Student: What is the target, and where is its site?

Tutor: It is a bacterial winged helix DNA-binding protein, or possibly one domain of it. The site combines several helices with neighboring loops. The structures and binding effects all come from computation, not measurement.

Student: The target sequence is MSQNYYVPHNNRVVSEEAVAAIRSWTRLDQAITAFNRRVEARFGVTGAQLAILRLVAEWGPRVRLADLRDRLVMHPATIGQLLDRLAARGLVELTPDPDDRRRRIVSLTPEGRRVAEEAPLSGPVRLRHAPADAERLRRLAAALDDAVVLFGLEDYAT

The starting binder, an 82-residue minibinder, is MASLLDRMTREEIELYKRGARRYSRRWLAASGGDQRAVERQFKRYLERNFADPELAEALWMFWTGELDDLDMYEFIIFFARS

Modelled complex:
Amino acid sequence: MSQNYYVPHNNRVVSEEAVAAIRSWTRLDQAITAFNRRVEARFGVTGAQLAILRLVAEWGPRVRLADLRDRLVMHPATIGQLLDRLAARGLVELTPDPDDRRRRIVSLTPEGRRVAEEAPLSGPVRLRHAPADAERLRRLAAALDDAVVLFGLEDYAT
Amino acid sequence: MASLLDRMTREEIELYKRGARRYSRRWLAASGGDQRAVERQFKRYLERNFADPELAEALWMFWTGELDDLDMYEFIIFFARS
């Protein structure tokens, strides 16, 4: 009865469990999409800008620009442009490294810290801070791994 | 549904990260016309290592900042190993 396969030519009914799983996945997918849209609209920062603010908040209070560049895996000129725009908006400060004048230090302003802390986390990052015990997280990971298989998506997930 | 994460395997994400770091470091070490040559080398790296040309172009746009993808930034930065 609880078979999760249906061949198109057969007249088998989709199980109640399959319908429930499809509905749950659809709700999550739609929620993540809507959330990302609202964060950008509400806080007036791009995804890249928010990621920078959060990385500096996590690593701070002073972060070497070189370390930021190594972590962000973006074109270095793009990182520079993003930081210049953040500085122009009063969200970060760029200062010389006291140990090496050719290096730069990135730090958050009070407003930059506020944005980093008040902007809601995206779905995957939220799990890092979720008030859930280890067993619950293990069950979630197992269910998501199963979803990759059940959706036939192994070729896209390795 | 448009995130690069939905279109890449874990192995492909690591391949992007490795190339992006290598060519970004070369770009920083170069000057003038050599920097443009490094950019062409990275674009060629993407074309060679990612069979889907639409994905390779999207990764190029992500690296240059023309494509903004918060989920990809957060996954690469906070969850994937550096």

What does Leu28 to Tyr do in the binder's second helix?

Tutor: The predicted effect is negative. Tyrosine keeps leucine's packing on target Arg69 and Pro76 and adds a hydrogen bond to Arg69, so the contacts don't explain the setback. Leucine stays.

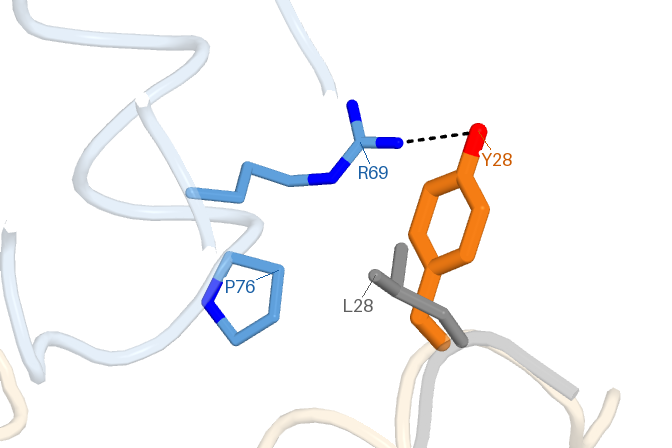
Leu28 to Tyr beside target Arg69 and Pro76, with the old side chain gray, the new orange and target residues blue. Dashes in these pictures mark polar contacts in a single prediction; the text follows the consensus of the predictions, so the two can differ.

Student: And binder Lys17 to Leu, in the same helix?

Tutor: Negative, by prediction. Lysine rests against target Val73, which leucine only grazes. Binder Tyr16 also loses its hold on that valine, which may be the greater cost. We keep lysine.

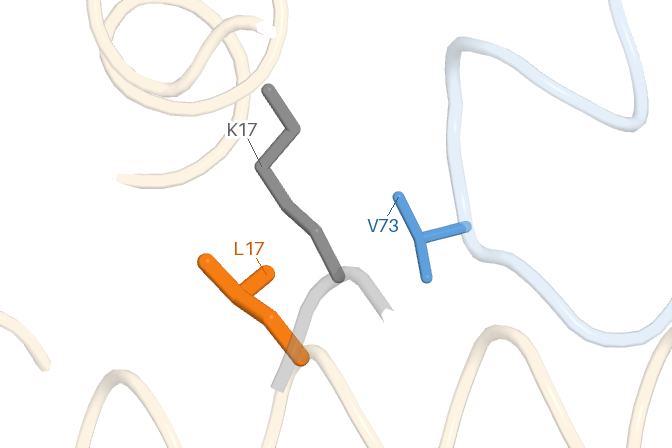
Lys17 to Leu beside target Val73.

Student: What about Tyr73 to Thr, in the binder's fifth helix?

Tutor: That has a negative predicted effect. The ring covers target Gly47, Ala48, Ala51 and Met74, while threonine reaches only Ala51, probably leaving this nonpolar patch underfilled. Tyrosine remains.

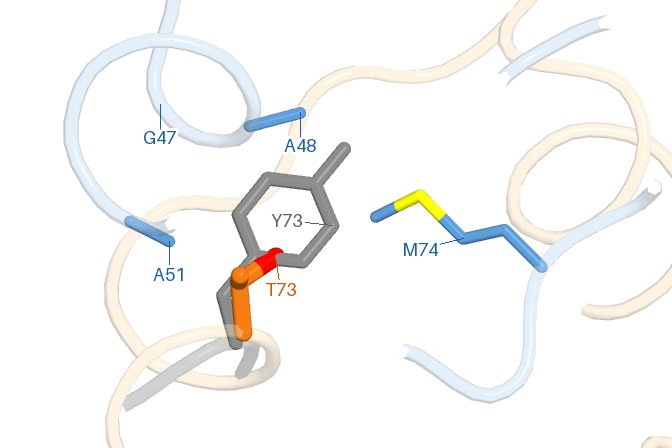
Tyr73 to Thr with target Gly47, Ala48, Ala51 and Met74.

Student: How does binder Tyr16 to Asp fare?

Tutor: The predicted effect is strongly negative, with no reliable placement of the binder. Tyrosine lies against target Val73 and hydrogen-bonds to its backbone. A short, charged aspartate can presumably do neither.

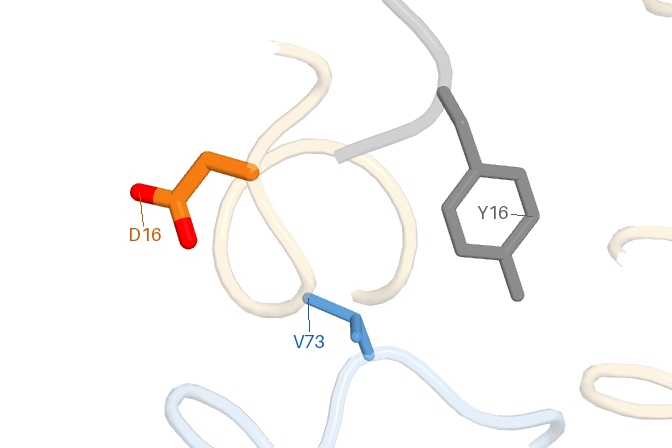
Tyr16 to Asp, overlaid on the earlier pose, near target Val73.

Student: And Gly65 to Ala, in a binder loop?

Tutor: Also strongly negative in the prediction, leaving the pose uncertain. Glycine only brushes target Met74 and Thr78. There may be no room for a methyl group, or the loop may need glycine's backbone freedom. The starting sequence is still the working design.

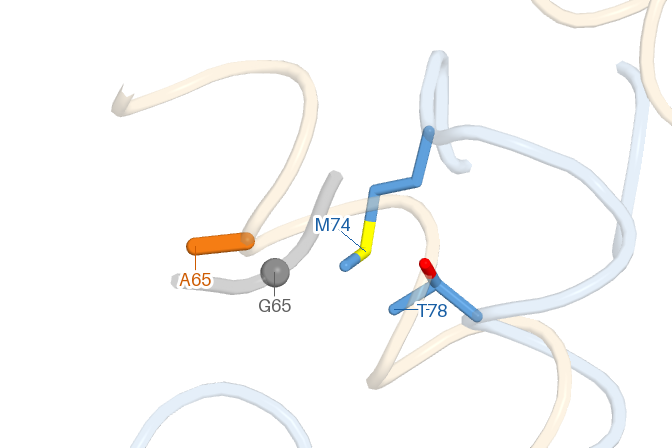
Gly65 to Ala, overlaid on the earlier pose, near target Met74 and Thr78.

Student: What if binder Lys17 to Arg comes together with Ser24 to Ala?

Tutor: The predicted effect is positive, and this variant becomes the working design. Arginine has little contact with target Val73, and alanine keeps the packing on target Pro76 but loses serine's hydrogen bond to the Met74 backbone. Those contacts don't account for the gain, and neither substitution can be credited alone.

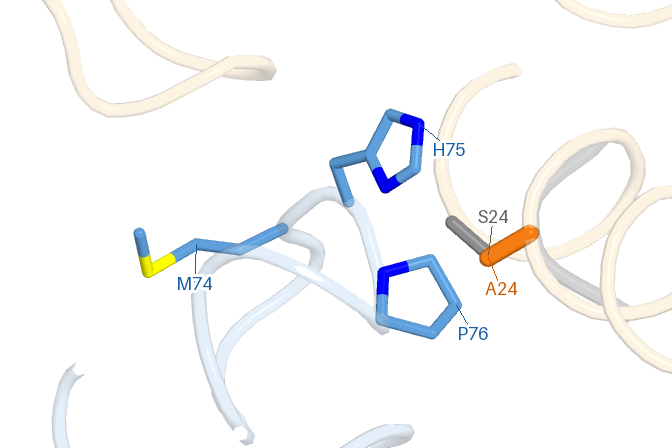
Ser24 to Ala with target Met74, His75 and Pro76.

Student: From there, what does binder Trp27 to Leu do?

Tutor: It has a large negative predicted effect, and no dependable pose emerges. Tryptophan, in the second helix, spans target His75, Pro76 and Ala77. Leucine is probably too small to replace that broad, flat surface.

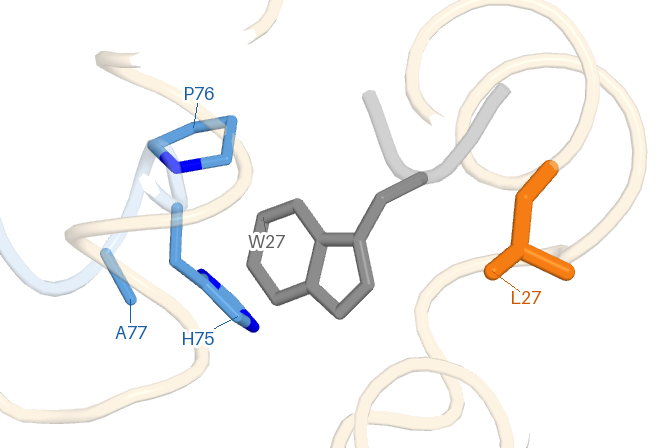
Trp27 to Leu, overlaid on the earlier pose, near target His75, Pro76 and Ala77.

Student: And binder Ala24 to Pro?

Tutor: The prediction is sharply negative, with the binding mode unresolved. Alanine sits against target Pro76. Proline lacks the amide hydrogen that a helix relies on, so it likely distorts the binder's second helix.

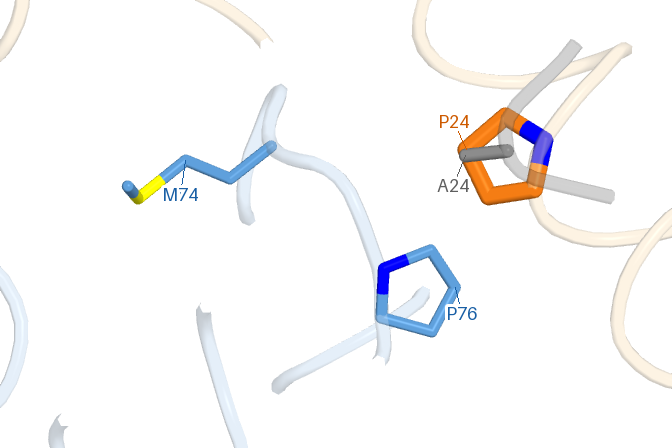
Ala24 to Pro with target Met74 and Pro76.

Student: What about Ala24 to Ile?

Tutor: Again the predicted effect is strongly negative and the pose unreliable. Isoleucine branches right beside the backbone, which may crowd the spot where alanine meets target Pro76. Alanine stays.

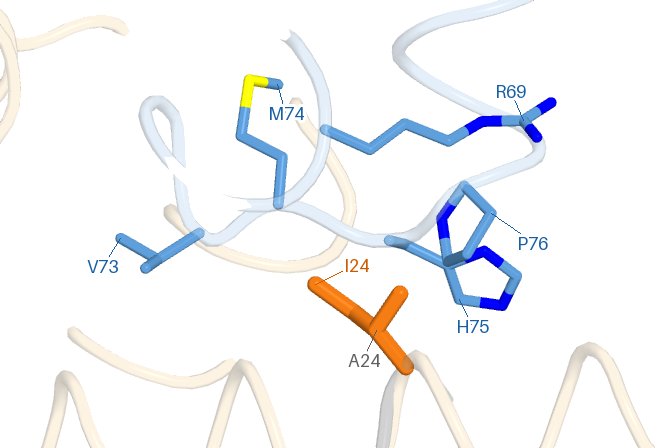
Ala24 to Ile, overlaid on the earlier pose, near target Arg69, Val73, Met74, His75 and Pro76.

Student: Next door, how does binder Arg25 to Ala do?

Tutor: Its predicted effect is negative. Arginine forms a salt bridge with target Asp70, whereas alanine makes no lasting contact. The missing charge pair is the likely cost, and arginine is retained.

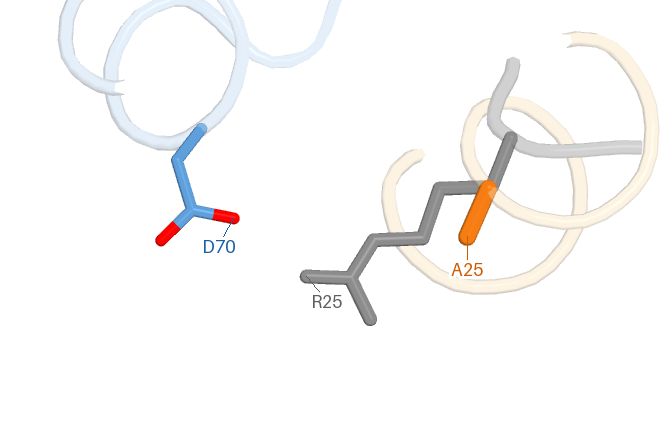
Arg25 to Ala beside target Asp70.

Student: And Gly65 to Ile in the binder?

Tutor: Strongly negative, as predicted, with no trustworthy pose. Like the alanine variant, it suggests that this loop, passing close to target Met74 and Thr78, tolerates a side chain poorly.

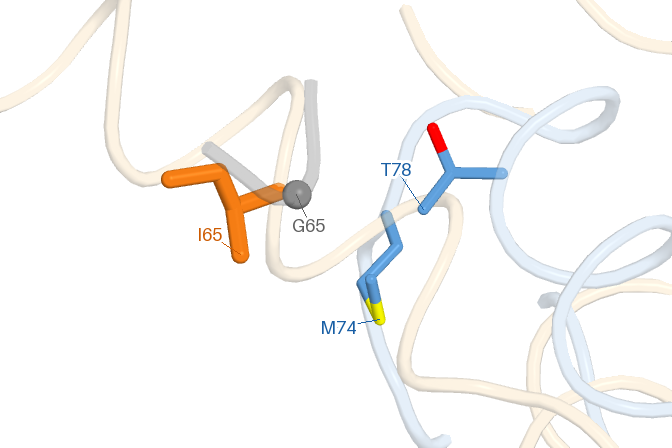
Gly65 to Ile, overlaid on the earlier pose, near target Met74 and Thr78.

Student: What happens with Trp63 to Arg, in the binder's fourth helix?

Tutor: A large negative effect is predicted, and the binder cannot be placed with confidence. Tryptophan lies on target Met74 and His75, and its backbone hydrogen-bonds to that of His75. Arginine keeps the backbone atoms, but probably lacks the ring packing that positions them. The working design stands.

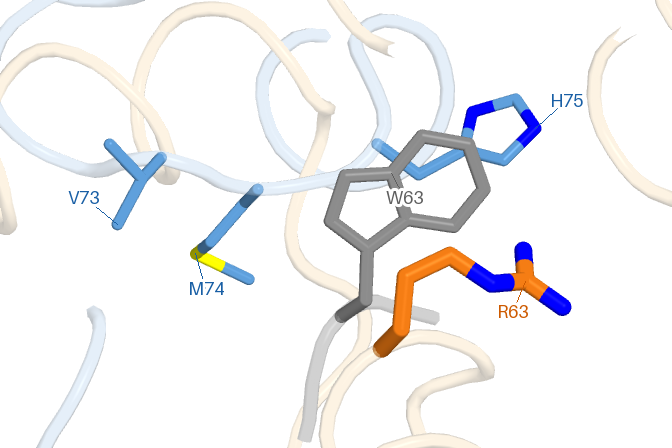
Trp63 to Arg, overlaid on the earlier pose, near target Val73, Met74 and His75.

Student: And binder Ala24 to Asn?

Tutor: Here the predicted effect is positive, and asparagine is carried forward. It keeps alanine's packing on target Pro76 and hydrogen-bonds to the Met74 backbone, as serine did. The pose also shifts: binder Phe62 meets target Met74, while binder Arg25 loses its salt bridge. The gain may therefore reflect the new seating as well as the hydrogen bond.

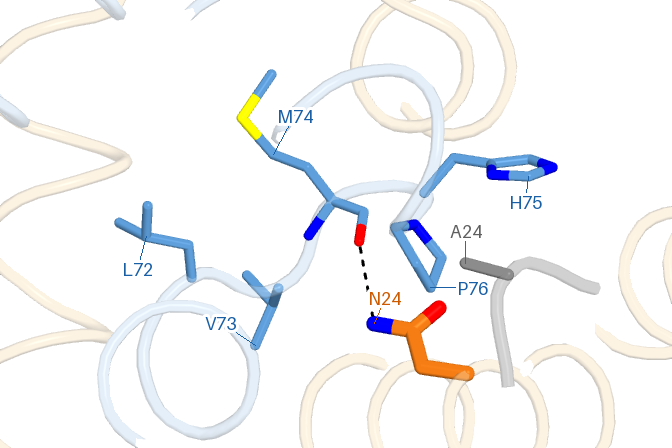
Ala24 to Asn with target Leu72, Val73, Met74, His75 and Pro76.

Student: What about binder Tyr73 to Ile together with Ile77 to Val?

Tutor: The predicted effect is about neutral, so neither is adopted. By now tyrosine touches target Gly47, Leu50, Ala51, Arg54 and Leu121 and hydrogen-bonds to Arg54; its replacement reaches only Gly47. Valine gives up Ile77's packing on target Ala51 and Leu55. The pose moves, however, and new hydrogen bonds from binder Arg17 and Arg21 to the target backbone may compensate.

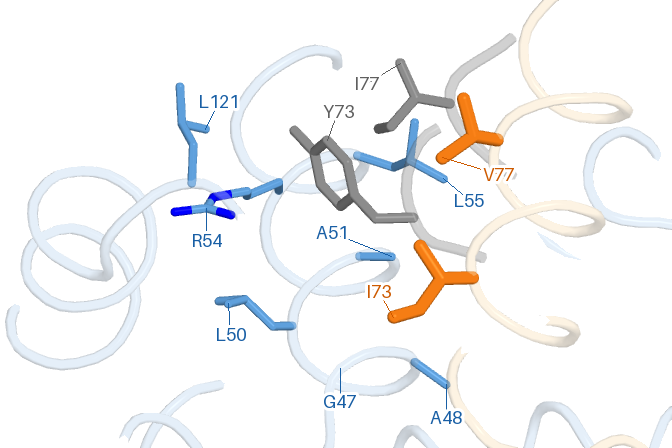
Tyr73 to Ile and Ile77 to Val with target Gly47, Ala48, Leu50, Ala51, Arg54, Leu55 and Leu121.

Student: And Lys43 to Arg, in the binder's third helix?

Tutor: Essentially no change is predicted. Both are positively charged and neither engages the target consistently, so lysine stays.

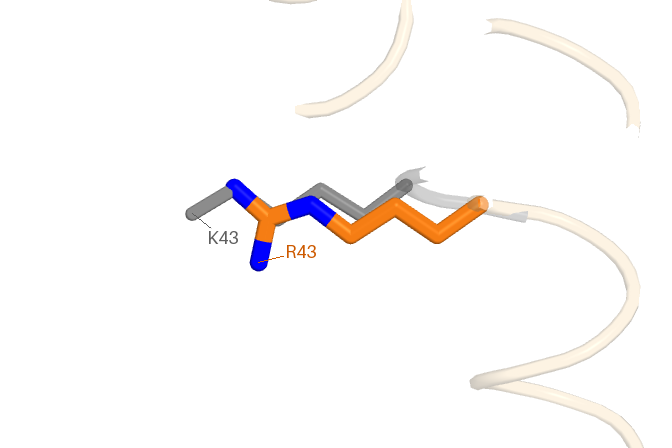
Lys43 to Arg, with no target residue near enough to draw.

Student: How about Asp6 to Glu, in the binder's first helix?

Tutor: The predicted effect is positive, making this the working design. Both acids form a salt bridge with target Arg128, but glutamate's extra reach may let the binder settle more comfortably. Elsewhere, binder Arg21 gains a hydrogen bond to the target's Asp70 backbone, while binder Asp68 lets go of target Thr46.

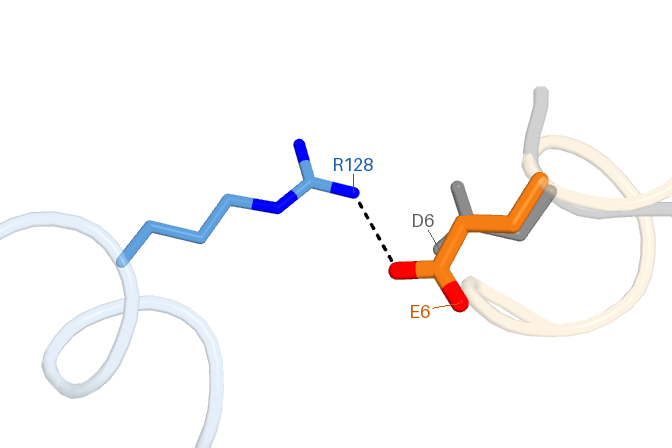
Asp6 to Glu beside target Arg128, with the old binder overlaid on the new pose.

Student: And Leu70 to Trp, in the binder's fifth helix?

Tutor: The prediction comes out roughly neutral, and leucine stays. It rests on target Gly123, Pro124 and Val125, while tryptophan spreads over Gly47, Leu50, Leu121, Ser122 and Val125. Binder Met72 and Ala80 lose contacts, perhaps canceling any benefit.

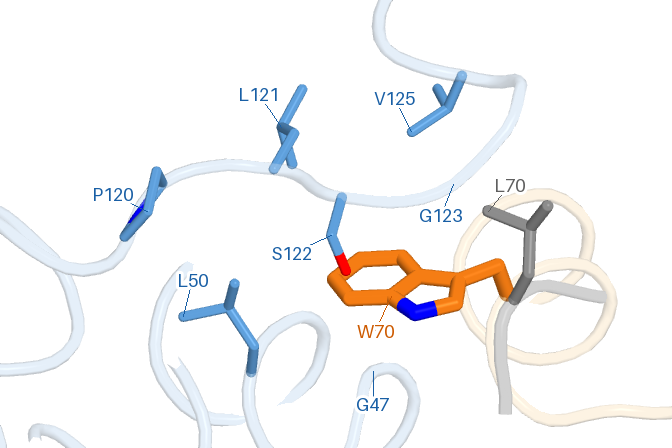
Leu70 to Trp with target Gly47, Leu50, Pro120, Leu121, Ser122, Gly123 and Val125.

Student: What does binder Glu6 to Trp do?

Tutor: Its effect is predicted to be negative. The salt bridge with target Arg128 disappears and tryptophan finds no stable partner, suggesting that this position calls for an acid. Glutamate remains.

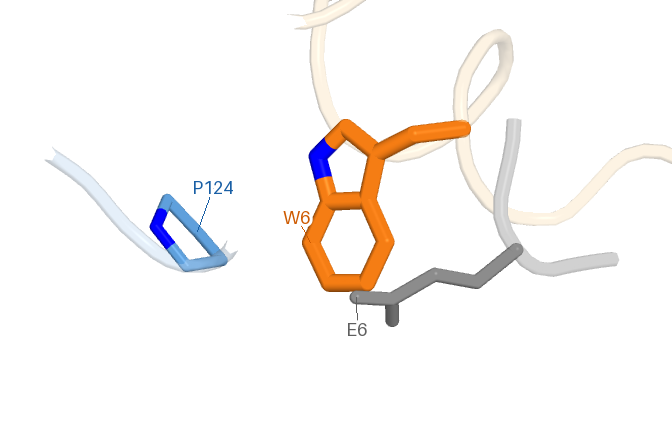
Glu6 to Trp near target Pro124, with the old binder overlaid on the new pose.

Student: And binder Ala20 to Glu with Glu54 to Val?

Tutor: The predicted effect is strongly negative, with no convincing pose. Ala20, in the second helix, fits against target Val73, while Glu54, in the fourth, only skims target Thr158. A larger, charged side chain against the valine is a plausible cause, but the pair leaves that unproven.

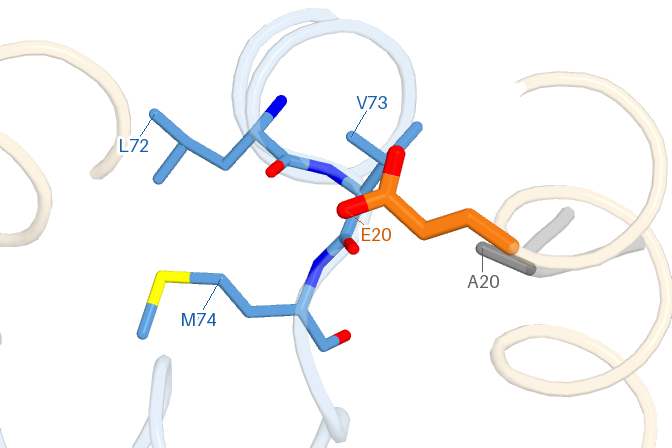
Ala20 to Glu, overlaid on the earlier pose, near target Leu72, Val73 and Met74.

Student: Which design is best overall?

Tutor: The one carrying Asp6 to Glu, Lys17 to Arg and Ser24 to Asn. It is predicted to do far better than the start, with a confidently modelled interface.

Its sequence is MASLLERMTREEIELYRRGARRYNRRWLAASGGDQRAVERQFKRYLERNFADPELAEALWMFWTGELDDLDMYEFIIFFARS

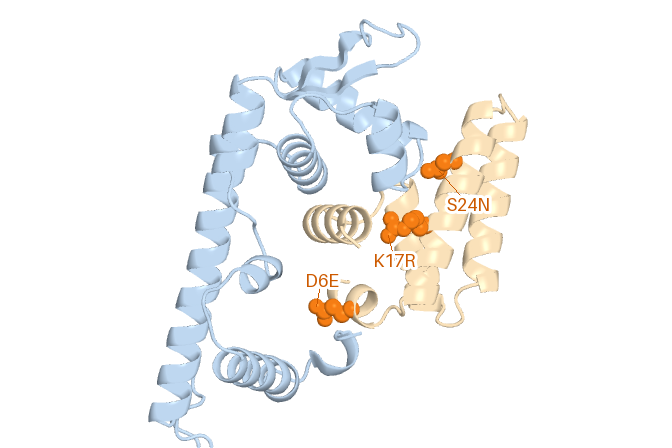
The final complex, with the target pale blue, the binder pale orange and side chains differing from the start as orange spheres.

Student: So what does this target want from a binder?

Tutor: The predictions favor a close fit around target Val73 through Ala77, with aromatic side chains at binder Tyr16, Trp27 and Trp63. Binder position 24 does best with asparagine, which can hydrogen-bond to the target backbone. Glycine is favored at 65, leucine over tyrosine at 28, and probably a small residue at 20.

They also favor an acid at binder position 6, preferably glutamate, facing target Arg128. The binder's fifth helix supplies nonpolar packing through Leu70, Tyr73 and Ile77, with some latitude, although threonine at 73 is disfavored.

The predictions argue against proline or isoleucine at binder position 24, side chains at 65, and stripping the basic residues from 17 or 25. Above all, they disfavor swapping the aromatics at 16, 27 and 63 for smaller or charged residues.